Scientist: The target is a KTSC domain-containing protein from Methanomicrobiales: MNMVWDRHVSNGIRELGYDVETHTLAVVFPGKKTVLHAPVPYELYASLFHSYNPERVYRETIKDKIPVVTAR

The starting antibody Fv, numbered sequentially along each chain, is: VH: EVQLVQSGAEVKKPGSSVKVSCKASGGTFRDYAISWVRQAPGQGLEWMGAIDPKNGKTNYAQKFQGRVTITADESTSTAYMELSSLRSEDTAVYYCARGEYPFSALEYWGQGTLVTVSS VL: NFMLTQPHSVSESPGKTVTISCTRSSGNIRYNFVQWYQQRPGSAPTTVIYENKERLSGVPDRFSGSIDSSSNSASLTISGLKTEDEADYYCQSTDFIKRIIIFGGGTKLTVL

Modelled complex:
Amino acid sequence: MNMVWDRHVSNGIRELGYDVETHTLAVVFPGKKTVLHAPVPYELYASLFHSYNPERVYRETIKDKIPVVTAR
Amino acid sequence: EVQLVQSGAEVKKPGSSVKVSCKASGGTFRDYAISWVRQAPGQGLEWMGAIDPKNGKTNYAQKFQGRVTITADESTSTAYMELSSLRSEDTAVYYCARGEYPFSALEYWGQGTLVTVSS
Amino acid sequence: NFMLTQPHSVSESPGKTVTISCTRSSGNIRYNFVQWYQQRPGSAPTTVIYENKERLSGVPDRFSGSIDSSSNSASLTISGLKTEDEADYYCQSTDFIKRIIIFGGGTKLTVL
């Protein structure tokens, strides 16, 4: 399985990655490590990817609402 | 500052095709996806399809699959919607609209193009 | 794919508040953004609310959007109604699995 990477996103998030098999979202922050969340529904990832403000969407719908997981 | 200007009204016969243009100004054309939305008289908004100018990929509503072709010409900053095999029920105002990505919120709308299909 | 259901019409007096509902038939309203468009008679639609609650630049703050997970619905609320608010209002969302944009049926707002 592959994680779909690489979106230049708004201030606050540098990259997003998503693994469709495990429903794992990777969020790369400026100057910070990657944080993984699962399970993230595909539709929520798609909304985040297509948002005019991905950092706000992350805060409102994912951060502190969907468990952080460890990288494999 | 962003504007979408569409081609003028058209009267068409059943069985023919129509091609409506949507010229964008302001911003970089390839950074925006263009959707086409129509509205029959007295009816609601109906999404037809979209194109992502960055890669030329299109998505069409099932109802129009096989009859609609959406294209983009980056050199003229113009998107086109062609609808074939026209019927009287295709009489509508056709709008182009754009957002940052194919499925992002539609931020800007063209003025609309009336297409009348009559014998 | 899911449907978005709006009341056919609503009416209210100037100065009052009206709420227009948009109910999603399946799935979870929280996962797919809802947009709201205003269409005055004879005019193209214009964008009022995007991404559930964000006002487009130039939209008065008396327009607000919200979602409610318990009823699986979105709402457009217009306070301090003015006669120029009389228009058709459409909600819209995206089905990312089918890769289509879905509009609600529209609501005619009359300001009496």

Colleague: Every structure, and every gain, loss or tie, is a computational estimate rather than a measurement.

Scientist: Would a variant with heavy-chain glycine 99 to isoleucine and tyrosine 101 to glutamate be preferred over the start?

Colleague: No, the start is predicted to bind far better. There, Gly99 grazes the target's Tyr52 and Tyr101 rests against its His50, while the variant has no reliable placement. Added bulk at 99 or a charge replacing the ring at 101 could be responsible.

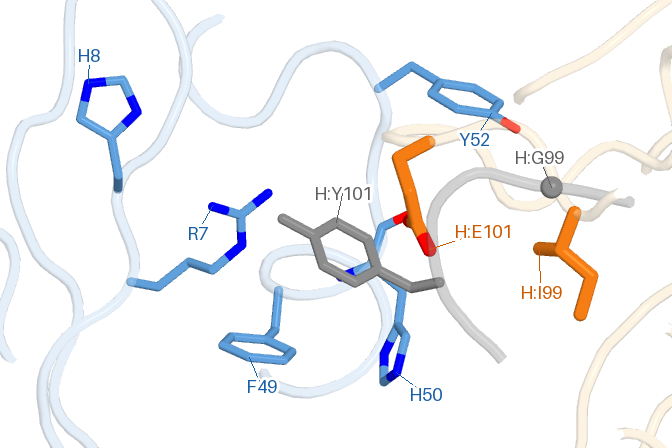
Heavy-chain glycine 99 to isoleucine and tyrosine 101 to glutamate, overlaid on the earlier pose, with old side chains gray, new ones orange and target residues, including His50 and Tyr52, blue. Throughout, dashed lines are the polar contacts of just the one model drawn; the text counts only contacts that most of the models share.

Scientist: Could heavy-chain isoleucine 34 to valine boost affinity?

Colleague: Yes, it boosts predicted binding, making this the best design so far. The mutation trims one carbon from a CDR-H1 side chain. Neither version steadily touches the target, so contacts don't explain the gain.

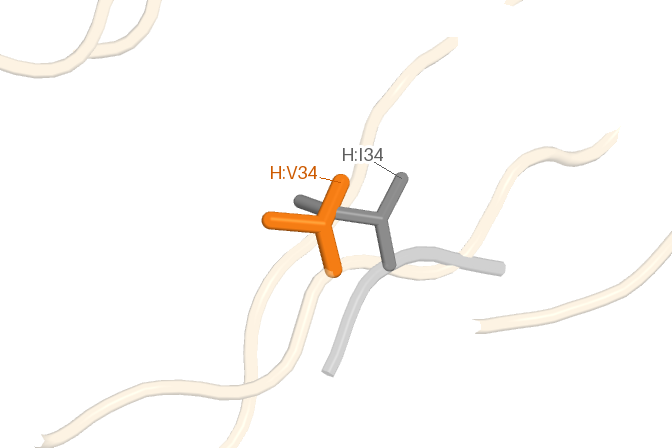
Heavy-chain isoleucine 34 to valine, with no target residue close enough to draw.

Scientist: Do light-chain asparagine 32 to tyrosine and glutamate 54 to aspartate make the antibody stickier?

Colleague: No, it is modelled as far less sticky, with no convincing pose. Asn32 lies against the target's Glu43, and Glu54 forms a salt bridge with its Arg56, despite the like charge of target Glu60 nearby. Tyrosine might crowd its site, or the shorter aspartate might reach the arginine poorly.

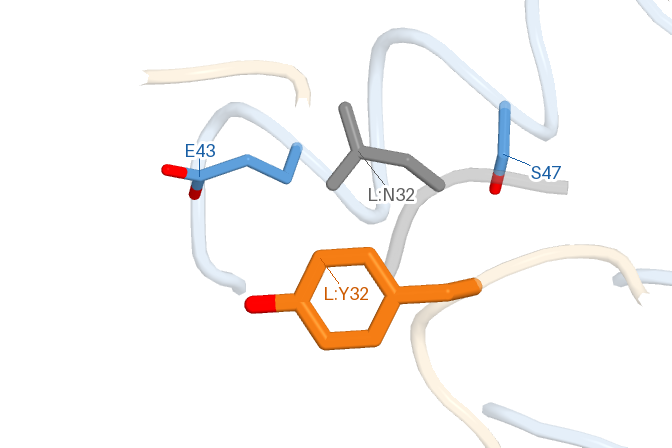
Light-chain asparagine 32 to tyrosine, beside target Glu43 and Ser47.

Scientist: Would heavy-chain glutamate 100 to leucine be preferred over the best design so far?

Colleague: Yes, it is predicted to bind better, and it carries forward. Both versions of this CDR-H3 residue press against the target's Tyr52 and hydrogen-bond to it through their backbone, which needs no acidic side chain. Leucine may simply be a better neighbour for an aromatic ring. Elsewhere, light-chain Asn32 gains a hydrogen bond to target Glu43, and heavy-chain Ala105 stops packing against Tyr52.

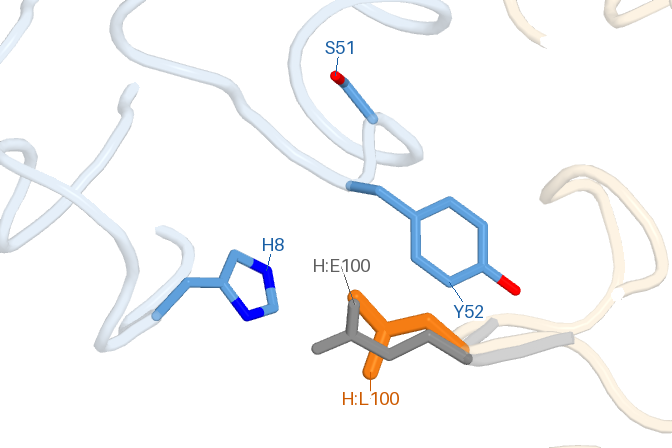
Heavy-chain glutamate 100 to leucine, near target His8, Ser51 and Tyr52.

Scientist: Could heavy-chain tyrosine 101 to tryptophan with light-chain asparagine 32 to histidine strengthen binding?

Colleague: No, computed binding stays about level, so neither is kept. Tryptophan still lies against the target's His8, Phe49 and His50, trading a hydrogen bond to His8 for one to the Phe49 backbone. His32 touches target Glu43 without asparagine's hydrogen bond. The mutations could each be neutral or could cancel.

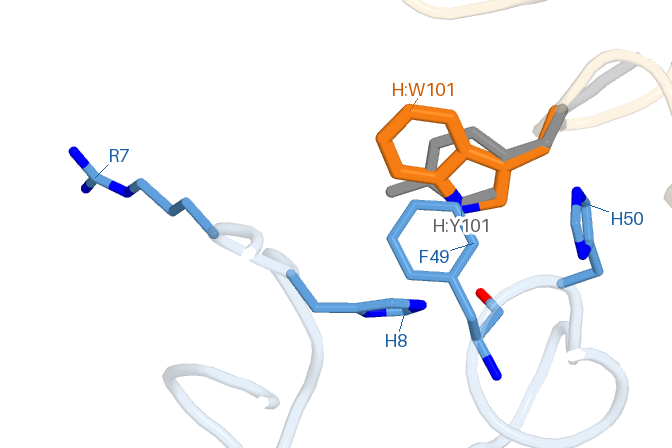
Heavy-chain tyrosine 101 to tryptophan, near target His8, Phe49 and His50.

Scientist: Does heavy-chain tyrosine 101 to glycine make it stickier?

Colleague: No, it is predicted to be about equally sticky, and tyrosine stays. Glycine gives up the contacts with target His8, Phe49 and His50. Meanwhile, heavy-chain Ala105 regains its packing against target Tyr52, and light-chain Ile97 loses touch with target Tyr42. The ring at 101 apparently contributes less than its contacts suggest.

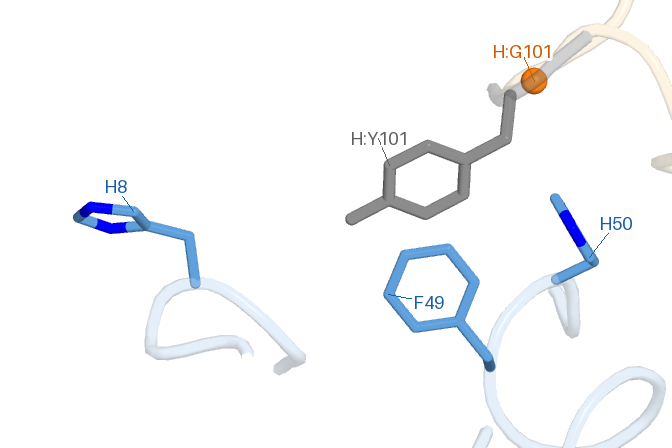
Heavy-chain tyrosine 101 to glycine, near target His8, Phe49 and His50.

Scientist: Would light-chain tyrosine 31 to phenylalanine be preferred?

Colleague: No, neither has a predicted edge, so Tyr31 remains. Both rings sit against the target's Pro41, and the hydrogen bond to its Ser47 comes from the CDR-L1 backbone. That suggests the hydroxyl is dispensable.

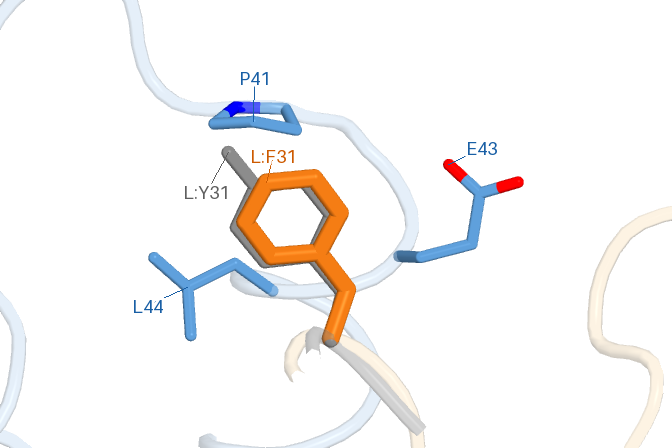
Light-chain tyrosine 31 to phenylalanine, beside target Pro41, Glu43 and Leu44.

Scientist: Could combining heavy-chain tyrosine 101 to glycine with light-chain asparagine 32 to tyrosine raise affinity?

Colleague: No, it is expected to reduce binding. Gly101 again makes no lasting contact, and Tyr32 leans on target Glu43 instead of hydrogen-bonding to it. Since glycine alone is neutral, suspicion falls on Tyr32. Histidine also loses that bond, in a pair that ties, so tyrosine's bulk may matter too.

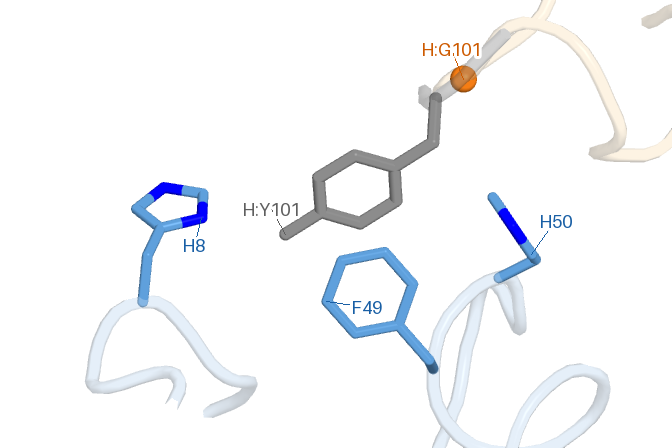
Heavy-chain tyrosine 101 to glycine, with target His8, Phe49 and His50.

Scientist: Is it stickier with heavy-chain tyrosine 101 to tryptophan and light-chain glutamate 51 to lysine?

Colleague: No, far less sticky by prediction, and its placement is uncertain. Glu51, in CDR-L2, hydrogen-bonds to the target's Ser51 and the backbone of its Tyr52, and forms a salt bridge with its Arg56. Lysine would bring a positive charge toward that arginine. It is the likelier cause, since tryptophan appears tolerated in an earlier round.

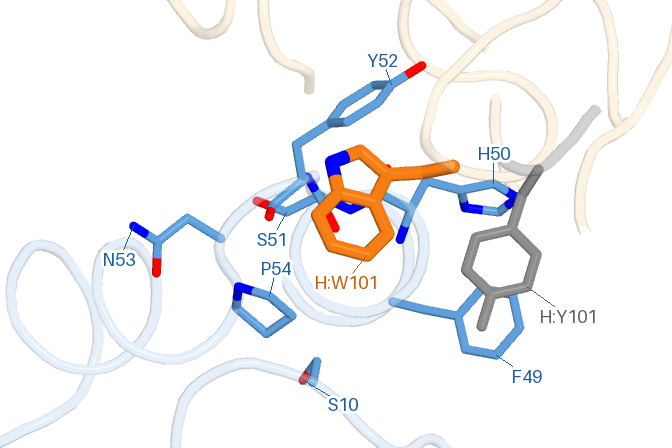
Heavy-chain tyrosine 101 to tryptophan, overlaid on the earlier pose near target Phe49, His50 and Tyr52.

Scientist: Would light-chain glutamate 51 to glycine, alone, be preferred?

Colleague: No, the best design so far has much stronger predicted binding. Glycine has no side chain to bond with target Ser51, Tyr52 or Arg56, and no dependable pose emerges. This single mutation ties the loss to position 51.

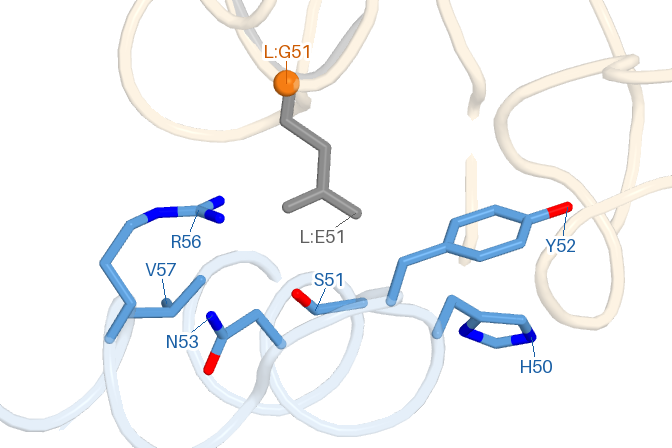
Light-chain glutamate 51 to glycine, overlaid on the earlier pose near target Ser51, Tyr52 and Arg56.

Scientist: Could light-chain asparagine 32 to arginine with glutamate 51 to tyrosine boost binding?

Colleague: No, computed binding falls sharply, and the complex cannot be placed with confidence. Arginine could in principle pair with target Glu43, asparagine's hydrogen-bond partner, but any such benefit fails to rescue a variant lacking Glu51.

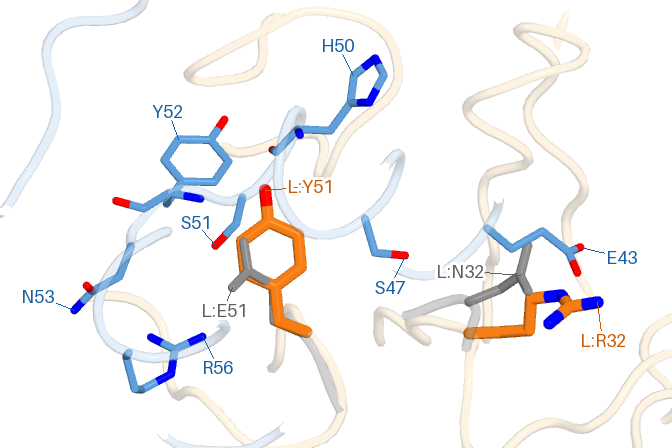
Light-chain asparagine 32 to arginine and glutamate 51 to tyrosine, overlaid on the earlier pose near target Glu43, Ser51 and Arg56.

Scientist: Does light-chain glutamate 51 to tyrosine by itself make it stickier?

Colleague: No, it is modelled as far less sticky, again without a reliable pose. Tyrosine can form hydrogen bonds, but its bulky, neutral side chain cannot replace the salt bridge to target Arg56. This mutation could account for the previous round unaided.

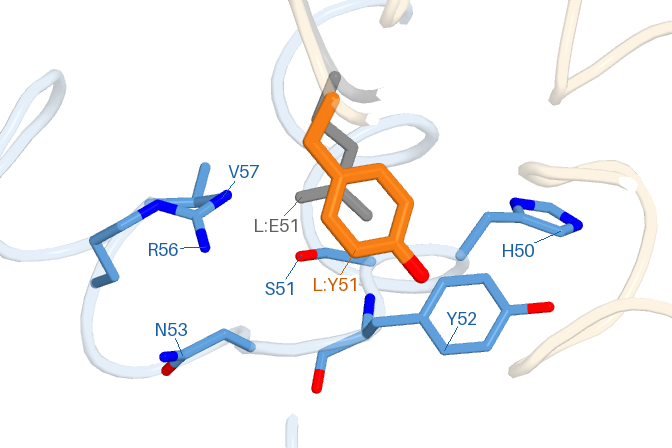
Light-chain glutamate 51 to tyrosine, overlaid on the earlier pose near target Ser51, Tyr52 and Arg56.

Scientist: Would light-chain glutamate 51 to isoleucine engage the target better?

Colleague: No, the glutamate version is predicted to bind far better. Isoleucine offers neither charge nor side-chain hydrogen bonds, and yields no trustworthy pose. With tiny, aromatic and aliphatic replacements all faring badly, this polar site seems to need the carboxylate.

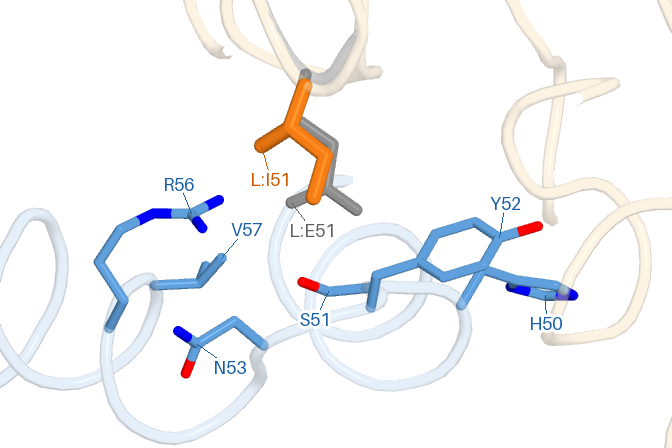
Light-chain glutamate 51 to isoleucine, overlaid on the earlier pose near target Ser51, Tyr52 and Arg56.

Scientist: Could light-chain tyrosine 50 to glutamine with phenylalanine 96 to proline improve affinity?

Colleague: No, expected affinity drops steeply, leaving the binding mode unclear. Framework residue Tyr50 rests against the target's Tyr52, while Phe96 in CDR-L3 covers its Ala46, Ser47 and His50. Both rings disappear, and proline may also distort the loop, but this round cannot separate those effects.

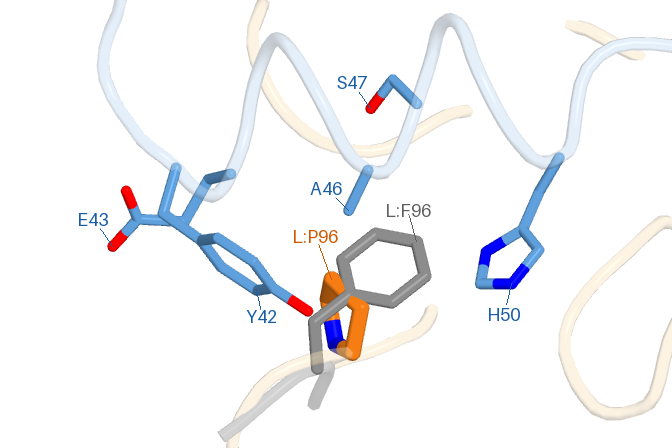
Light-chain phenylalanine 96 to proline, beside target Ala46, Ser47 and His50.

Scientist: Do light-chain phenylalanine 96 to histidine and isoleucine 97 to tyrosine make it stickier?

Colleague: Yes, it is predicted to be stickier, and both carry forward. His96 keeps a ring against the target's Ala46 and His50 and adds a hydrogen bond to its Ser47. Tyr97 reaches target Tyr42 and Glu43, where isoleucine meets only Tyr42. Polar rings seem to suit this partly polar helix, though neither mutation can be credited alone.

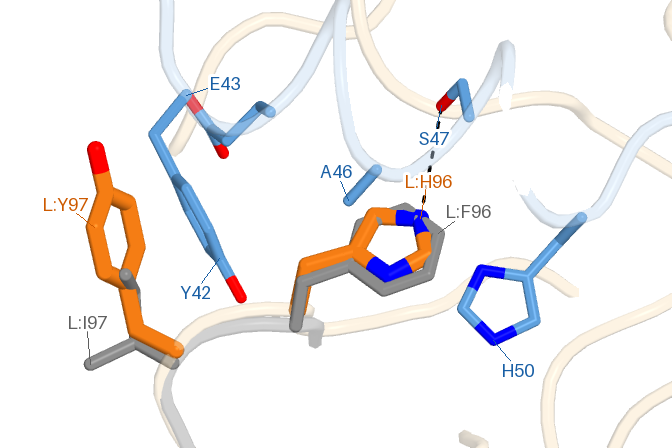
Light-chain phenylalanine 96 to histidine and isoleucine 97 to tyrosine, beside target Tyr42, Glu43, Ala46, Ser47 and His50.

Scientist: Would heavy-chain tyrosine 101 to phenylalanine with light-chain phenylalanine 33 to glutamine be preferred?

Colleague: No, the best design so far is predicted to bind better. Phe101 keeps contact with target His50 but loses His8 and Phe49. Gln33 keeps target Ser47 but loses Val57, and light-chain His96 loses its hydrogen bond to Ser47. Since position 101 tolerates even glycine, the lost hydrophobic contact at 33 is a plausible cause, though it isn't isolated.

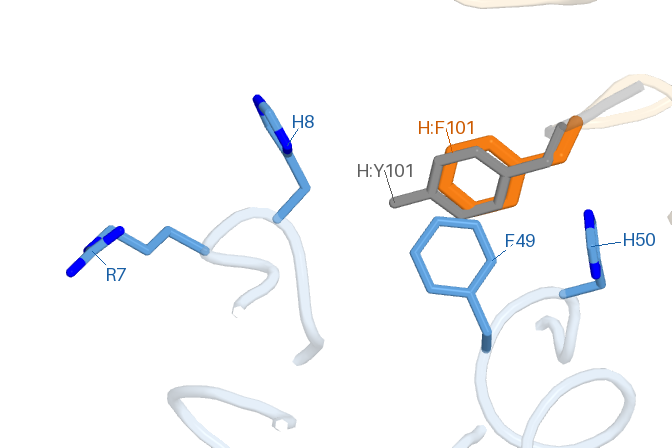
Heavy-chain tyrosine 101 to phenylalanine, near target His8, Phe49 and His50.

Scientist: Which design is best overall?

Colleague: The one carrying heavy-chain Val34 and Leu100 with light-chain His96 and Tyr97. It has a confidently modelled interface and is predicted to bind far better than the start: VH: EVQLVQSGAEVKKPGSSVKVSCKASGGTFRDYAVSWVRQAPGQGLEWMGAIDPKNGKTNYAQKFQGRVTITADESTSTAYMELSSLRSEDTAVYYCARGLYPFSALEYWGQGTLVTVSS VL: NFMLTQPHSVSESPGKTVTISCTRSSGNIRYNFVQWYQQRPGSAPTTVIYENKERLSGVPDRFSGSIDSSSNSASLTISGLKTEDEADYYCQSTDHYKRIIIFGGGTKLTVL

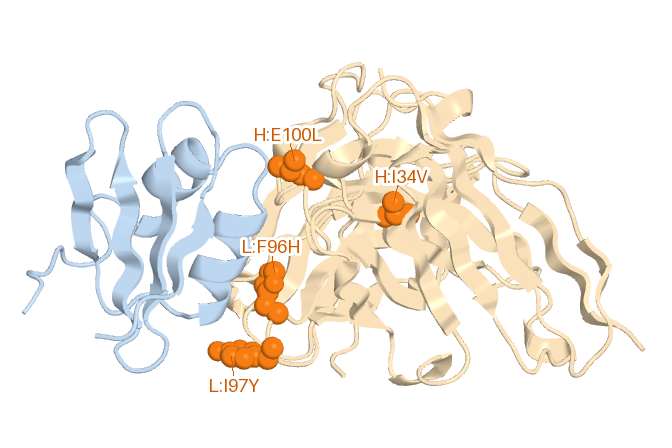
The whole final complex, target pale blue and antibody pale orange, with side chains that differ from the start as orange spheres.

Scientist: What does this target want from a binder?

Colleague: The predictions most clearly favor glutamate at light-chain 51, facing target Ser51, Tyr52 and Arg56. Around target His50 and Tyr52, they favor leucine at heavy-chain 100, alongside the retained heavy-chain Phe103 and Ser104 and light-chain Tyr50. Along the target helix from Tyr42 to His50, they favor polar rings at light-chain 96 and 97 together, and probably a compact polar residue at 32 and a hydrophobic ring at 33. Valine helps at heavy-chain 34 without steady contact, while heavy-chain 101 and the hydroxyl of light-chain Tyr31 allow some freedom.

They argue against replacing light-chain Glu51 or putting tyrosine at light-chain 32. Paired mutations also suggest avoiding bulk at heavy-chain 99 combined with an acid at 101, and the removal of both rings at light-chain 50 and 96.